# Sequence changes in a minibinder against 6-carboxy-5,6,7,8-tetrahydropterin synthase

The target is the bacterial enzyme 6-carboxy-5,6,7,8-tetrahydropterin synthase. The site is a largely polar surface of strands and adjoining loops, rich in histidine and charged residues.

Target sequence: MEKEVCTLTRVYRFSAAHRLHSPRYSDEENRRIFGKCNNPKGHGHDYYIEVTVTGNIDSETGMIVSVDYLDRVVKEIIDELDHKRLDIEVPYFMEFQPSGENIVKYLWLQLEQRIKGVKLFHLKLWETRDNYFEFFKEE

Starting binder, 64 residues: QDDDEPVDITAKVFDEDGNELASVTLRTPYKNSAHEYDIDETDDAYEFTFYLRDGNSVTIEVPK

Predicted starting complex, target first:
Amino acid sequence: MEKEVCTLTRVYRFSAAHRLHSPRYSDEENRRIFGKCNNPKGHGHDYYIEVTVTGNIDSETGMIVSVDYLDRVVKEIIDELDHKRLDIEVPYFMEFQPSGENIVKYLWLQLEQRIKGVKLFHLKLWETRDNYFEFFKEE
Amino acid sequence: QDDDEPVDITAKVFDEDGNELASVTLRTPYKNSAHEYDIDETDDAYEFTFYLRDGNSVTIEVPK
Repeated sequence: MEKEVCTLTRVYRFSAAHRLHSPRYSDEENRRIFGKCNNPKGHGHDYYIEVTVTGNIDSETGMIVSVDYLDRVVKEIIDELDHKRLDIEVPYFMEFQPSGENIVKYLWLQLEQRIKGVKLFHLKLWETRDNYFEFFKEE
Repeated sequence: QDDDEPVDITAKVFDEDGNELASVTLRTPYKNSAHEYDIDETDDAYEFTFYLRDGNSVTIEVPK
């Protein structure tokens, strides 16, 4: 018997800057490896995050989750990143490089803890027009 | 978001101790927001360059 799956995806925007740098590399190696993202003053992006959740369709409301609820939870989390220099202002990124991979993972960890009543299904983070990062957990 | 709705992007400069030295906020229409920005430092100023989605850029200079 096929299992039915219903999802909802919402898209959010935030702006943040970062520097990718390792003290284990020379300055030349850092510039070669990280490119524009190695700028000591920071390099900023306009990020878009697609948040996908799944759940049962409520028989009374016809929804898997309230959009207003989901928006509130997600916006509280992304507001912590919005307009920030991640490697300076966000404690997690003082320890982990604020690469697209680590940013989408961070968002997963934060959302997974805070979303109630539905399951976080998939994240897709657009860092530029040409690249995005996805995060999800396999069962 | 409405394409004509204004959005803000704030870029900041910090010292070695993590104190904010300068910041600039650029306000654009959502449809032509800054998708990237860089900060450069000269002897006398910080230069904030915002790259807009239409291919143009805006440079704002803030004296030290």

Every structure and outcome described here is a computational prediction, not a measurement. The binder initially meets the target mainly through strands 1 and 3. Each mutant is compared with the parent sequence, the best design so far, and its changes are carried forward only where stated.

## 1. Mutant I9T/S33G

I9T/S33G ranks better and becomes the parent sequence. On strand 1, Ile9 rests against target Ser15, whereas Thr9 hydrogen-bonds to target Arg13. In a binder loop, Gly33 gives up serine's hydrogen bond to target Asp46. A small hydroxyl group at position 9 plausibly suits this polar surface, although either change could be responsible.

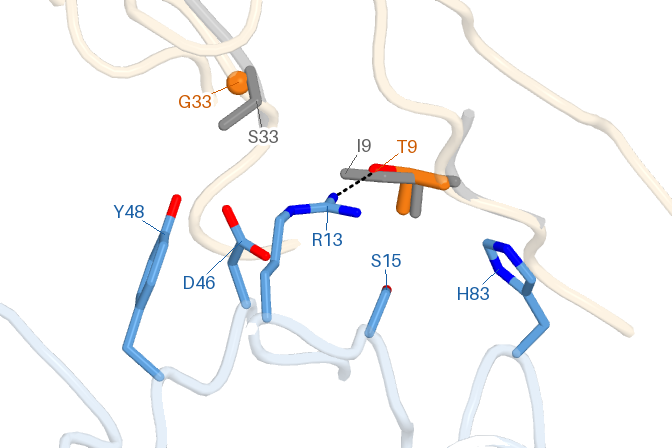
I9T/S33G near target Arg13, Ser15 and Asp46, with old side chains gray, new ones orange and target residues blue. Each close-up shows one of several predicted models, with close polar atoms joined by dashes; the text follows the consensus of the predictions, so the two can differ.

## 2. Mutant A11F/Y30F

A11F/Y30F gives a large predicted loss. Phe11 on strand 1 reaches target His83, where alanine had no stable contact, but loop residue Phe30 loses tyrosine's packing against target Arg13 and Tyr48. Binder residues 7 to 9 also release Arg13, suggesting a shifted pose.

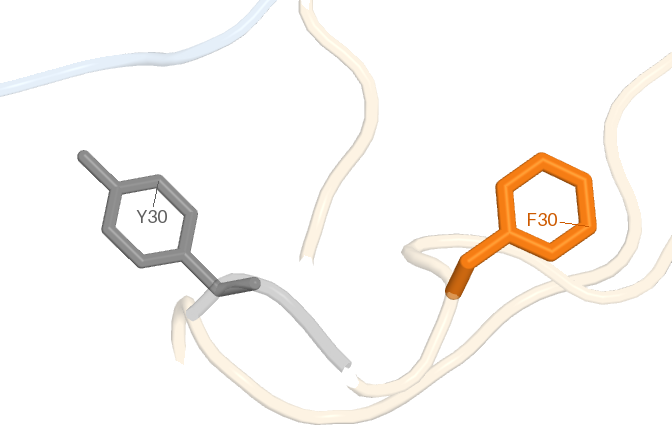
Y30F, with the old binder superimposed on the new pose.

## 3. Mutant Q1R/T10I/H35P

Q1R/T10I/H35P scores far below the parent sequence. Proline has no amide hydrogen, and its arrival in strand 3 coincides with lost backbone pairing to target Asp46. Ile10 still touches target His83 but loses the backbone hydrogen bond, while Arg1 brings positive charge near target Lys75. Each may contribute.

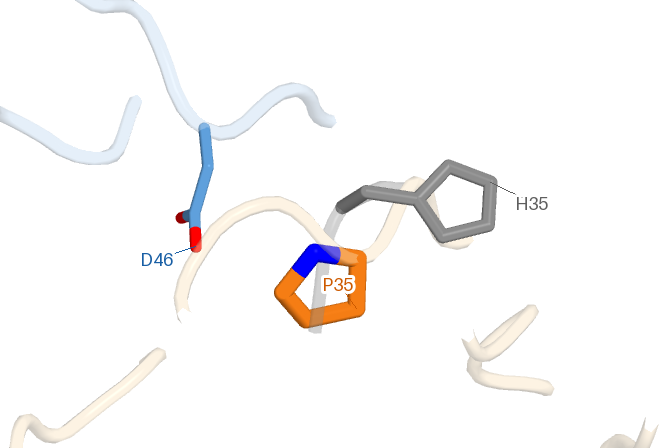
H35P beside target Asp46.

## 4. Mutant F14I/A34V

F14I/A34V ranks worse. Phe14 on strand 1 spans target Arg85, Ile88 and Glu89, while the smaller isoleucine reaches only Ile88. Binder position 34 grazes target Asp46 either way, but neighbouring His35 loses its backbone pairing there, so the cost may be shared.

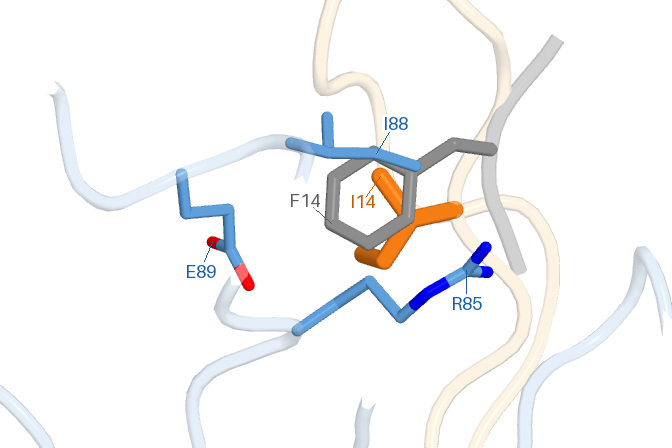
F14I against target Arg85, Ile88 and Glu89.

## 5. Mutant D8Y/K12A/H35R

D8Y/K12A/H35R ranks far worse, and the binder cannot be placed reliably. In the parent sequence, Lys12 bonds to target His83 and Glu89, while Asp8 and His35 make backbone hydrogen bonds to target Arg13 and Asp46. Removing the lysine's salt bridge is one possible cause.

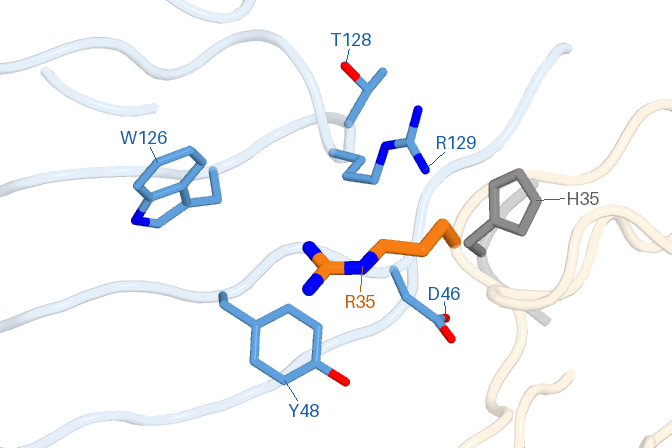
H35R near target Asp46, Tyr48, Thr128 and Arg129.

## 6. Mutant Y37W/E41A/R53D

A large predicted loss follows Y37W/E41A/R53D, leaving the pose uncertain. The changes enlarge binder Tyr37, which lay against target Ala17 and Gly44, and remove the side chains that formed salt bridges with target Lys41 and Asp46. Both crowding and poorer charge matching are plausible.

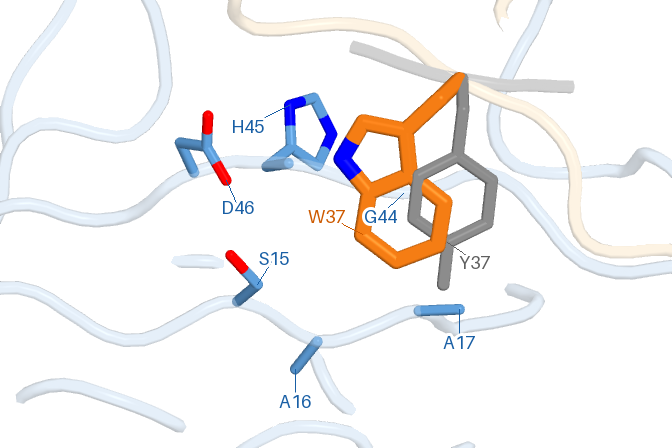
Y37W among target Ser15, Ala17, Gly44 and His45.

## 7. Mutant D8E/A11F/Y30F

D8E/A11F/Y30F scores above the parent sequence and replaces it. Phe11 now lies against target Ala17 and Gly42. Phe30 extends tyrosine's packing to target Val11 and Tyr12, and its backbone bonds to target Arg13 and Tyr48. Glu8 makes only marginal contact, with binder Val7 taking over its backbone bond to Arg13. Only D8E separates this from mutant 2, so it matters in this combination, apparently indirectly.

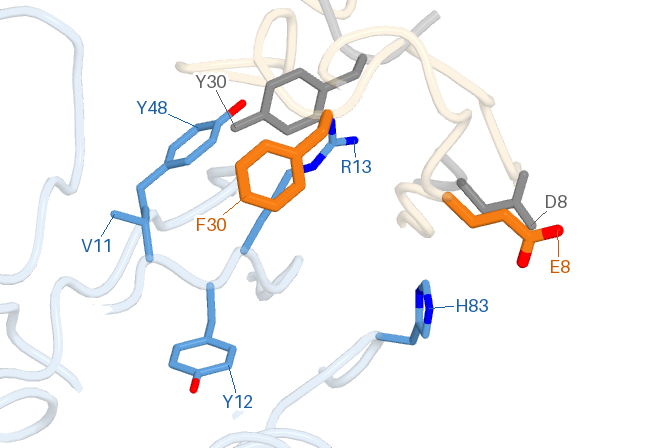
Y30F and D8E with target Val11, Tyr12, Arg13, Tyr48 and His83.

## 8. Mutant E5D/I39V

E5D/I39V brings a predicted gain, and both changes are kept. Loop position 5 has no lasting target contact in either form. On strand 3, Val39 retains the packing against target Lys41 and adds a backbone hydrogen bond to target Asn39. Isoleucine made that bond in the starting design, so it does not require valine.

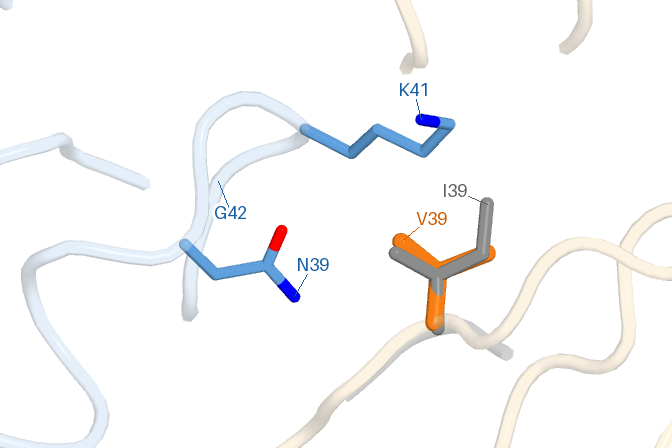
I39V beside target Asn39, Lys41 and Gly42.

## 9. Mutant E8D/D38E

E8D/D38E ranks about level with the parent sequence, which stays. The longer Glu38 on strand 3 trades a hydrogen bond to target His43 for a salt bridge with target Lys36. Binder position 8 remains peripheral, so the contacts leave the earlier effect of D8E unexplained.

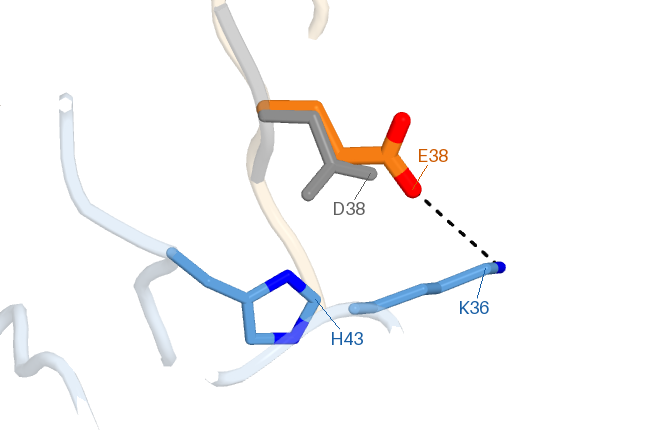
D38E with target Lys36 and His43.

## 10. Mutant T9E/D38Q/L52D

T9E/D38Q/L52D scores far below the parent sequence, with no dependable pose. Thr9 had hydrogen-bonded to both target Arg13 and Asp46, and glutamate might repel the latter. The mutant also replaces Asp38, partner of target His43, and puts a charge on strand 4 at Leu52, so the cause is unresolved.

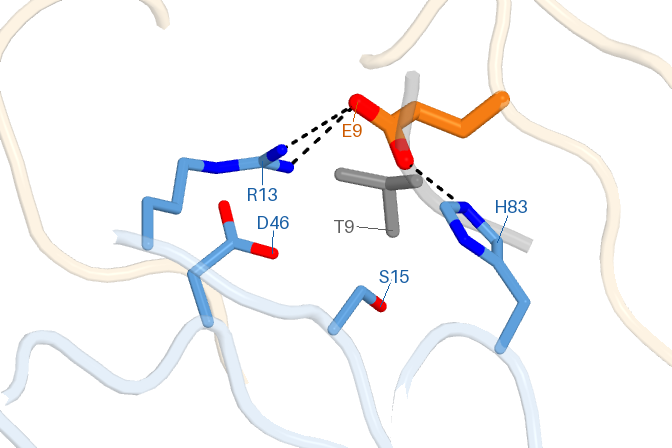
T9E near target Arg13, Ser15 and Asp46.

## 11. Mutant F11H/F14Y

With F11H/F14Y, the design ranks far worse. The more polar His11 loses phenylalanine's packing against target Ala17 and Gly42. Tyr14 stays on target Arg85 and Ile88 and hydrogen-bonds to Glu89, but strand 1 loses bonds to target Arg13 and Ser15, suggesting that it sits less well.

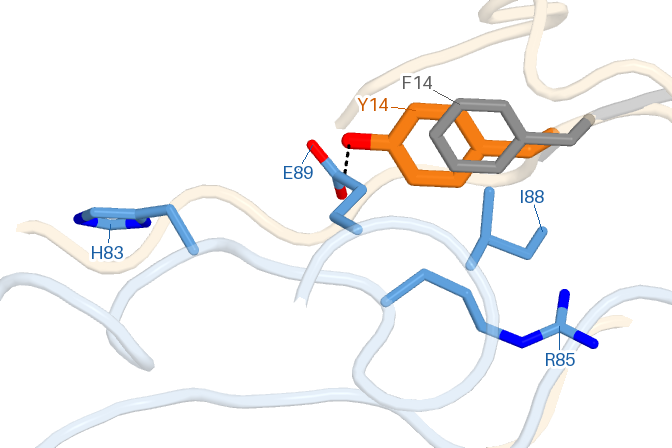
F14Y against target Arg85, Ile88 and Glu89.

## 12. Mutant H35Y/E41Y

H35Y/E41Y yields a predicted loss. On strand 3, Tyr35 reproduces histidine's contacts with target His45, Thr128 and Arg129. Tyr41 still leans on target Lys41 but cannot form glutamate's salt bridge, which seems the likelier cost.

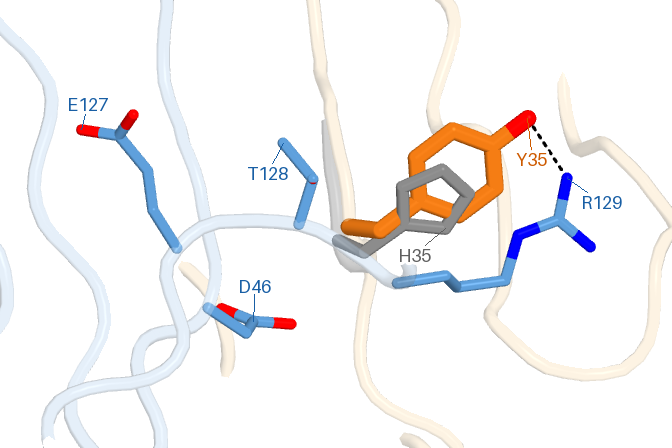
H35Y near target Asp46, Thr128 and Arg129.

## 13. Mutant K12N/F30H/E36P

K12N/F30H/E36P ranks far worse and gives no trustworthy pose. It removes the binder charges that paired with target Glu89 and Lys36, and makes the broadly packed ring at position 30 smaller and more polar. Proline may also distort strand 3.

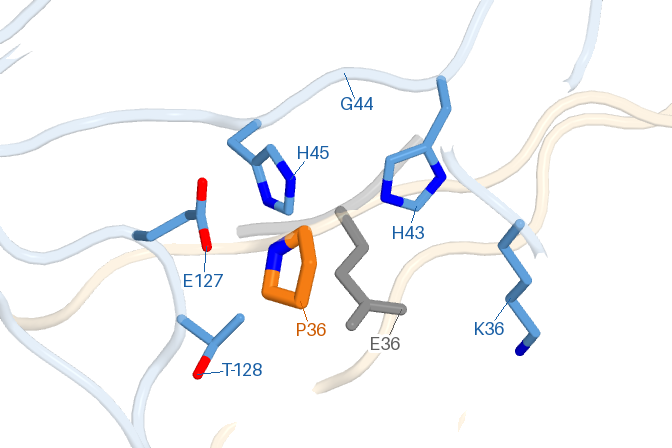
E36P near target Lys36, His43 and Thr128.

## 14. Mutant P29L/E41P

The predicted loss for P29L/E41P is large. Leu29 on strand 2 lacks proline's backbone hydrogen bond to target Arg13, and binder Val7 and Thr28 lose their bonds to it too. Pro41 abandons both packing and charge pairing with target Lys41. Either disruption could explain the result.

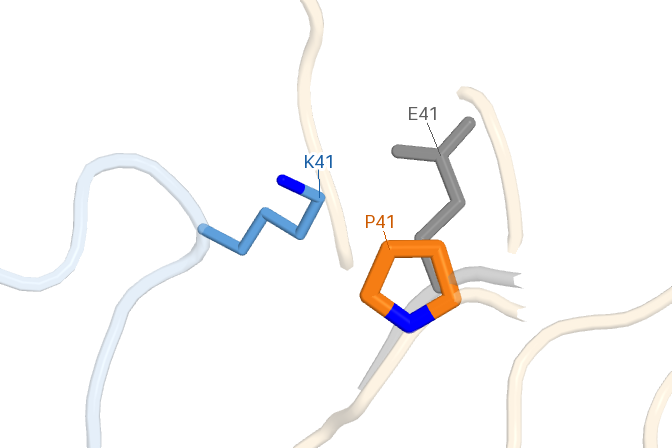
E41P beside target Lys41.

## 15. Mutant F14N/K31L

F14N/K31L scores far below the parent sequence, and its placement is unreliable. Loop residue Lys31 only skimmed target Tyr48, whereas Phe14 covered target Arg85, Ile88 and Glu89. A small polar asparagine probably cannot replace that ring, though its effect is not isolated.

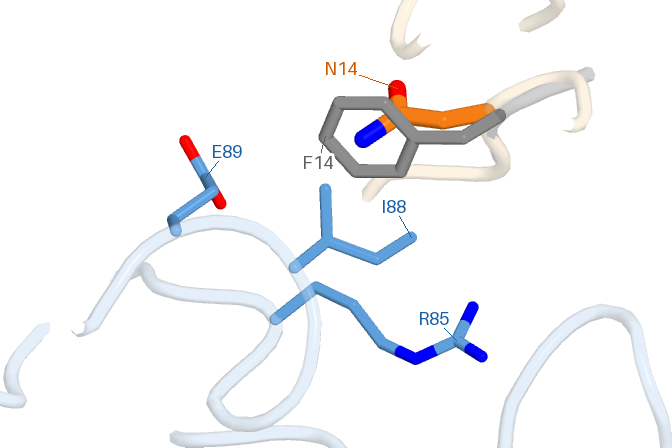
F14N superimposed on the parent pose, with target Arg85, Ile88 and Glu89.

## 16. Mutant T9D/P29E

T9D/P29E ranks far worse. Asp9 forms a salt bridge with target Arg13 but sits near the like charge of target Asp46, to which threonine had hydrogen-bonded. Glu29 preserves its backbone bond to Arg13, while binder Val7 loses its own. Repulsion may outweigh the new ion pair.

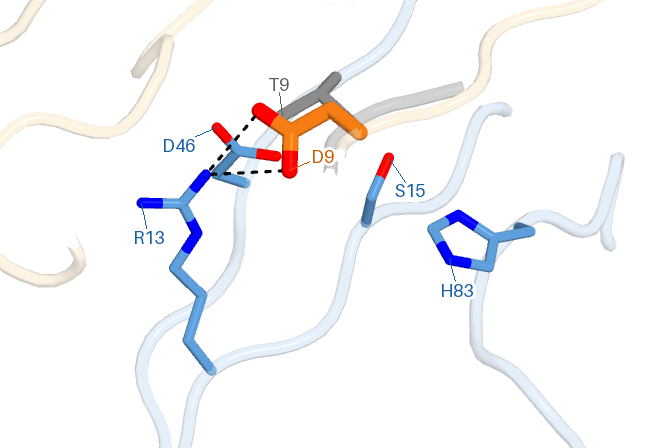
T9D with target Arg13, Ser15 and Asp46.

## 17. Mutant G33W/Y37W

G33W/Y37W produces a large predicted loss and no convincing pose. In the parent sequence, the Gly33 backbone bonds to target Tyr48, and Tyr37 hydrogen-bonds to target Ser15, Ala16, Gly44 and His45. Tryptophan lacks tyrosine's hydroxyl and may be too bulky at either position.

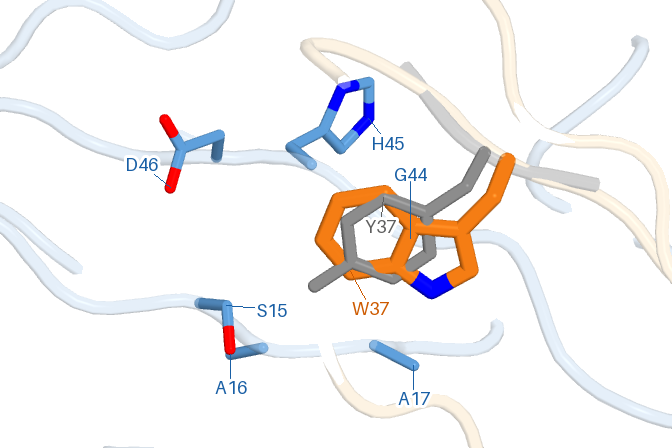
Y37W near target Ser15, Ala16, Gly44 and His45.

## 18. Mutant F30S/E36L

F30S/E36L falls far below the parent sequence. Ser30 keeps a backbone bond to target Tyr48 but none of the ring's packing, and binder Val7 and Thr28 lose their bonds to target Arg13. Leu36 still touches target His43 but forfeits the salt bridge with target Lys36. Both changes may contribute.

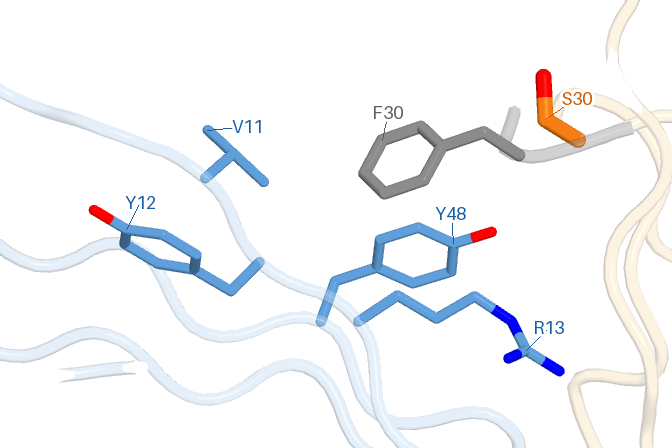
F30S with target Val11, Tyr12, Arg13 and Tyr48.

## What the target wants from a binder

The best design is mutant 8, which carries E5D/D8E/I9T/A11F/Y30F/S33G/I39V. It ranks far better than the start, and its interface is predicted with confidence.

Final sequence: QDDDDPVETTFKVFDEDGNELASVTLRTPFKNGAHEYDVDETDDAYEFTFYLRDGNSVTIEVPK

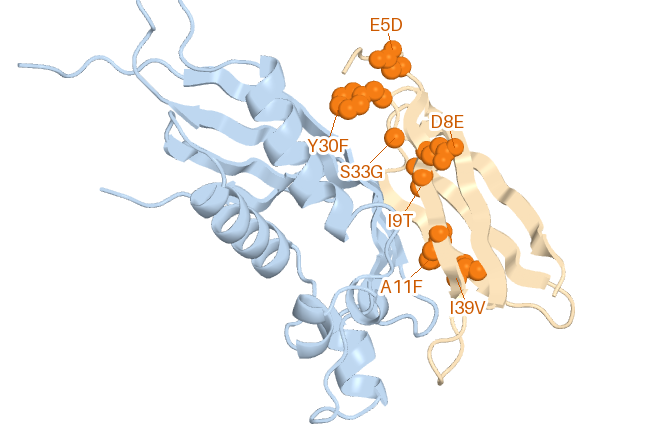
The final complex, with the target pale blue, the binder pale orange and side chains that differ from the start as orange spheres.

The predictions favor aromatic packing around a hydrogen-bonded centre, although the changes came in groups and individual preferences remain inferences. Binder Phe30 covers target Val11, Tyr12, Arg13 and Tyr48, Phe11 meets target Ala17 and Gly42, and Phe14 spans target Arg85, Ile88 and Glu89. Phe11 and Phe30 depend on context, having brought a gain only when introduced with Glu8. At the centre, a small neutral Thr9 links the oppositely charged target Arg13 and Asp46, and Tyr37 bonds to target Ser15 and nearby backbone. Around them, binder Lys12, Glu36 and Glu41 complement target Glu89, Lys36 and Lys41.

The predictions disfavor mutants that remove those charges, put an acid at binder position 9, make the phenylalanines smaller or more polar, place tryptophan at 33 or 37, or introduce proline into strand 3.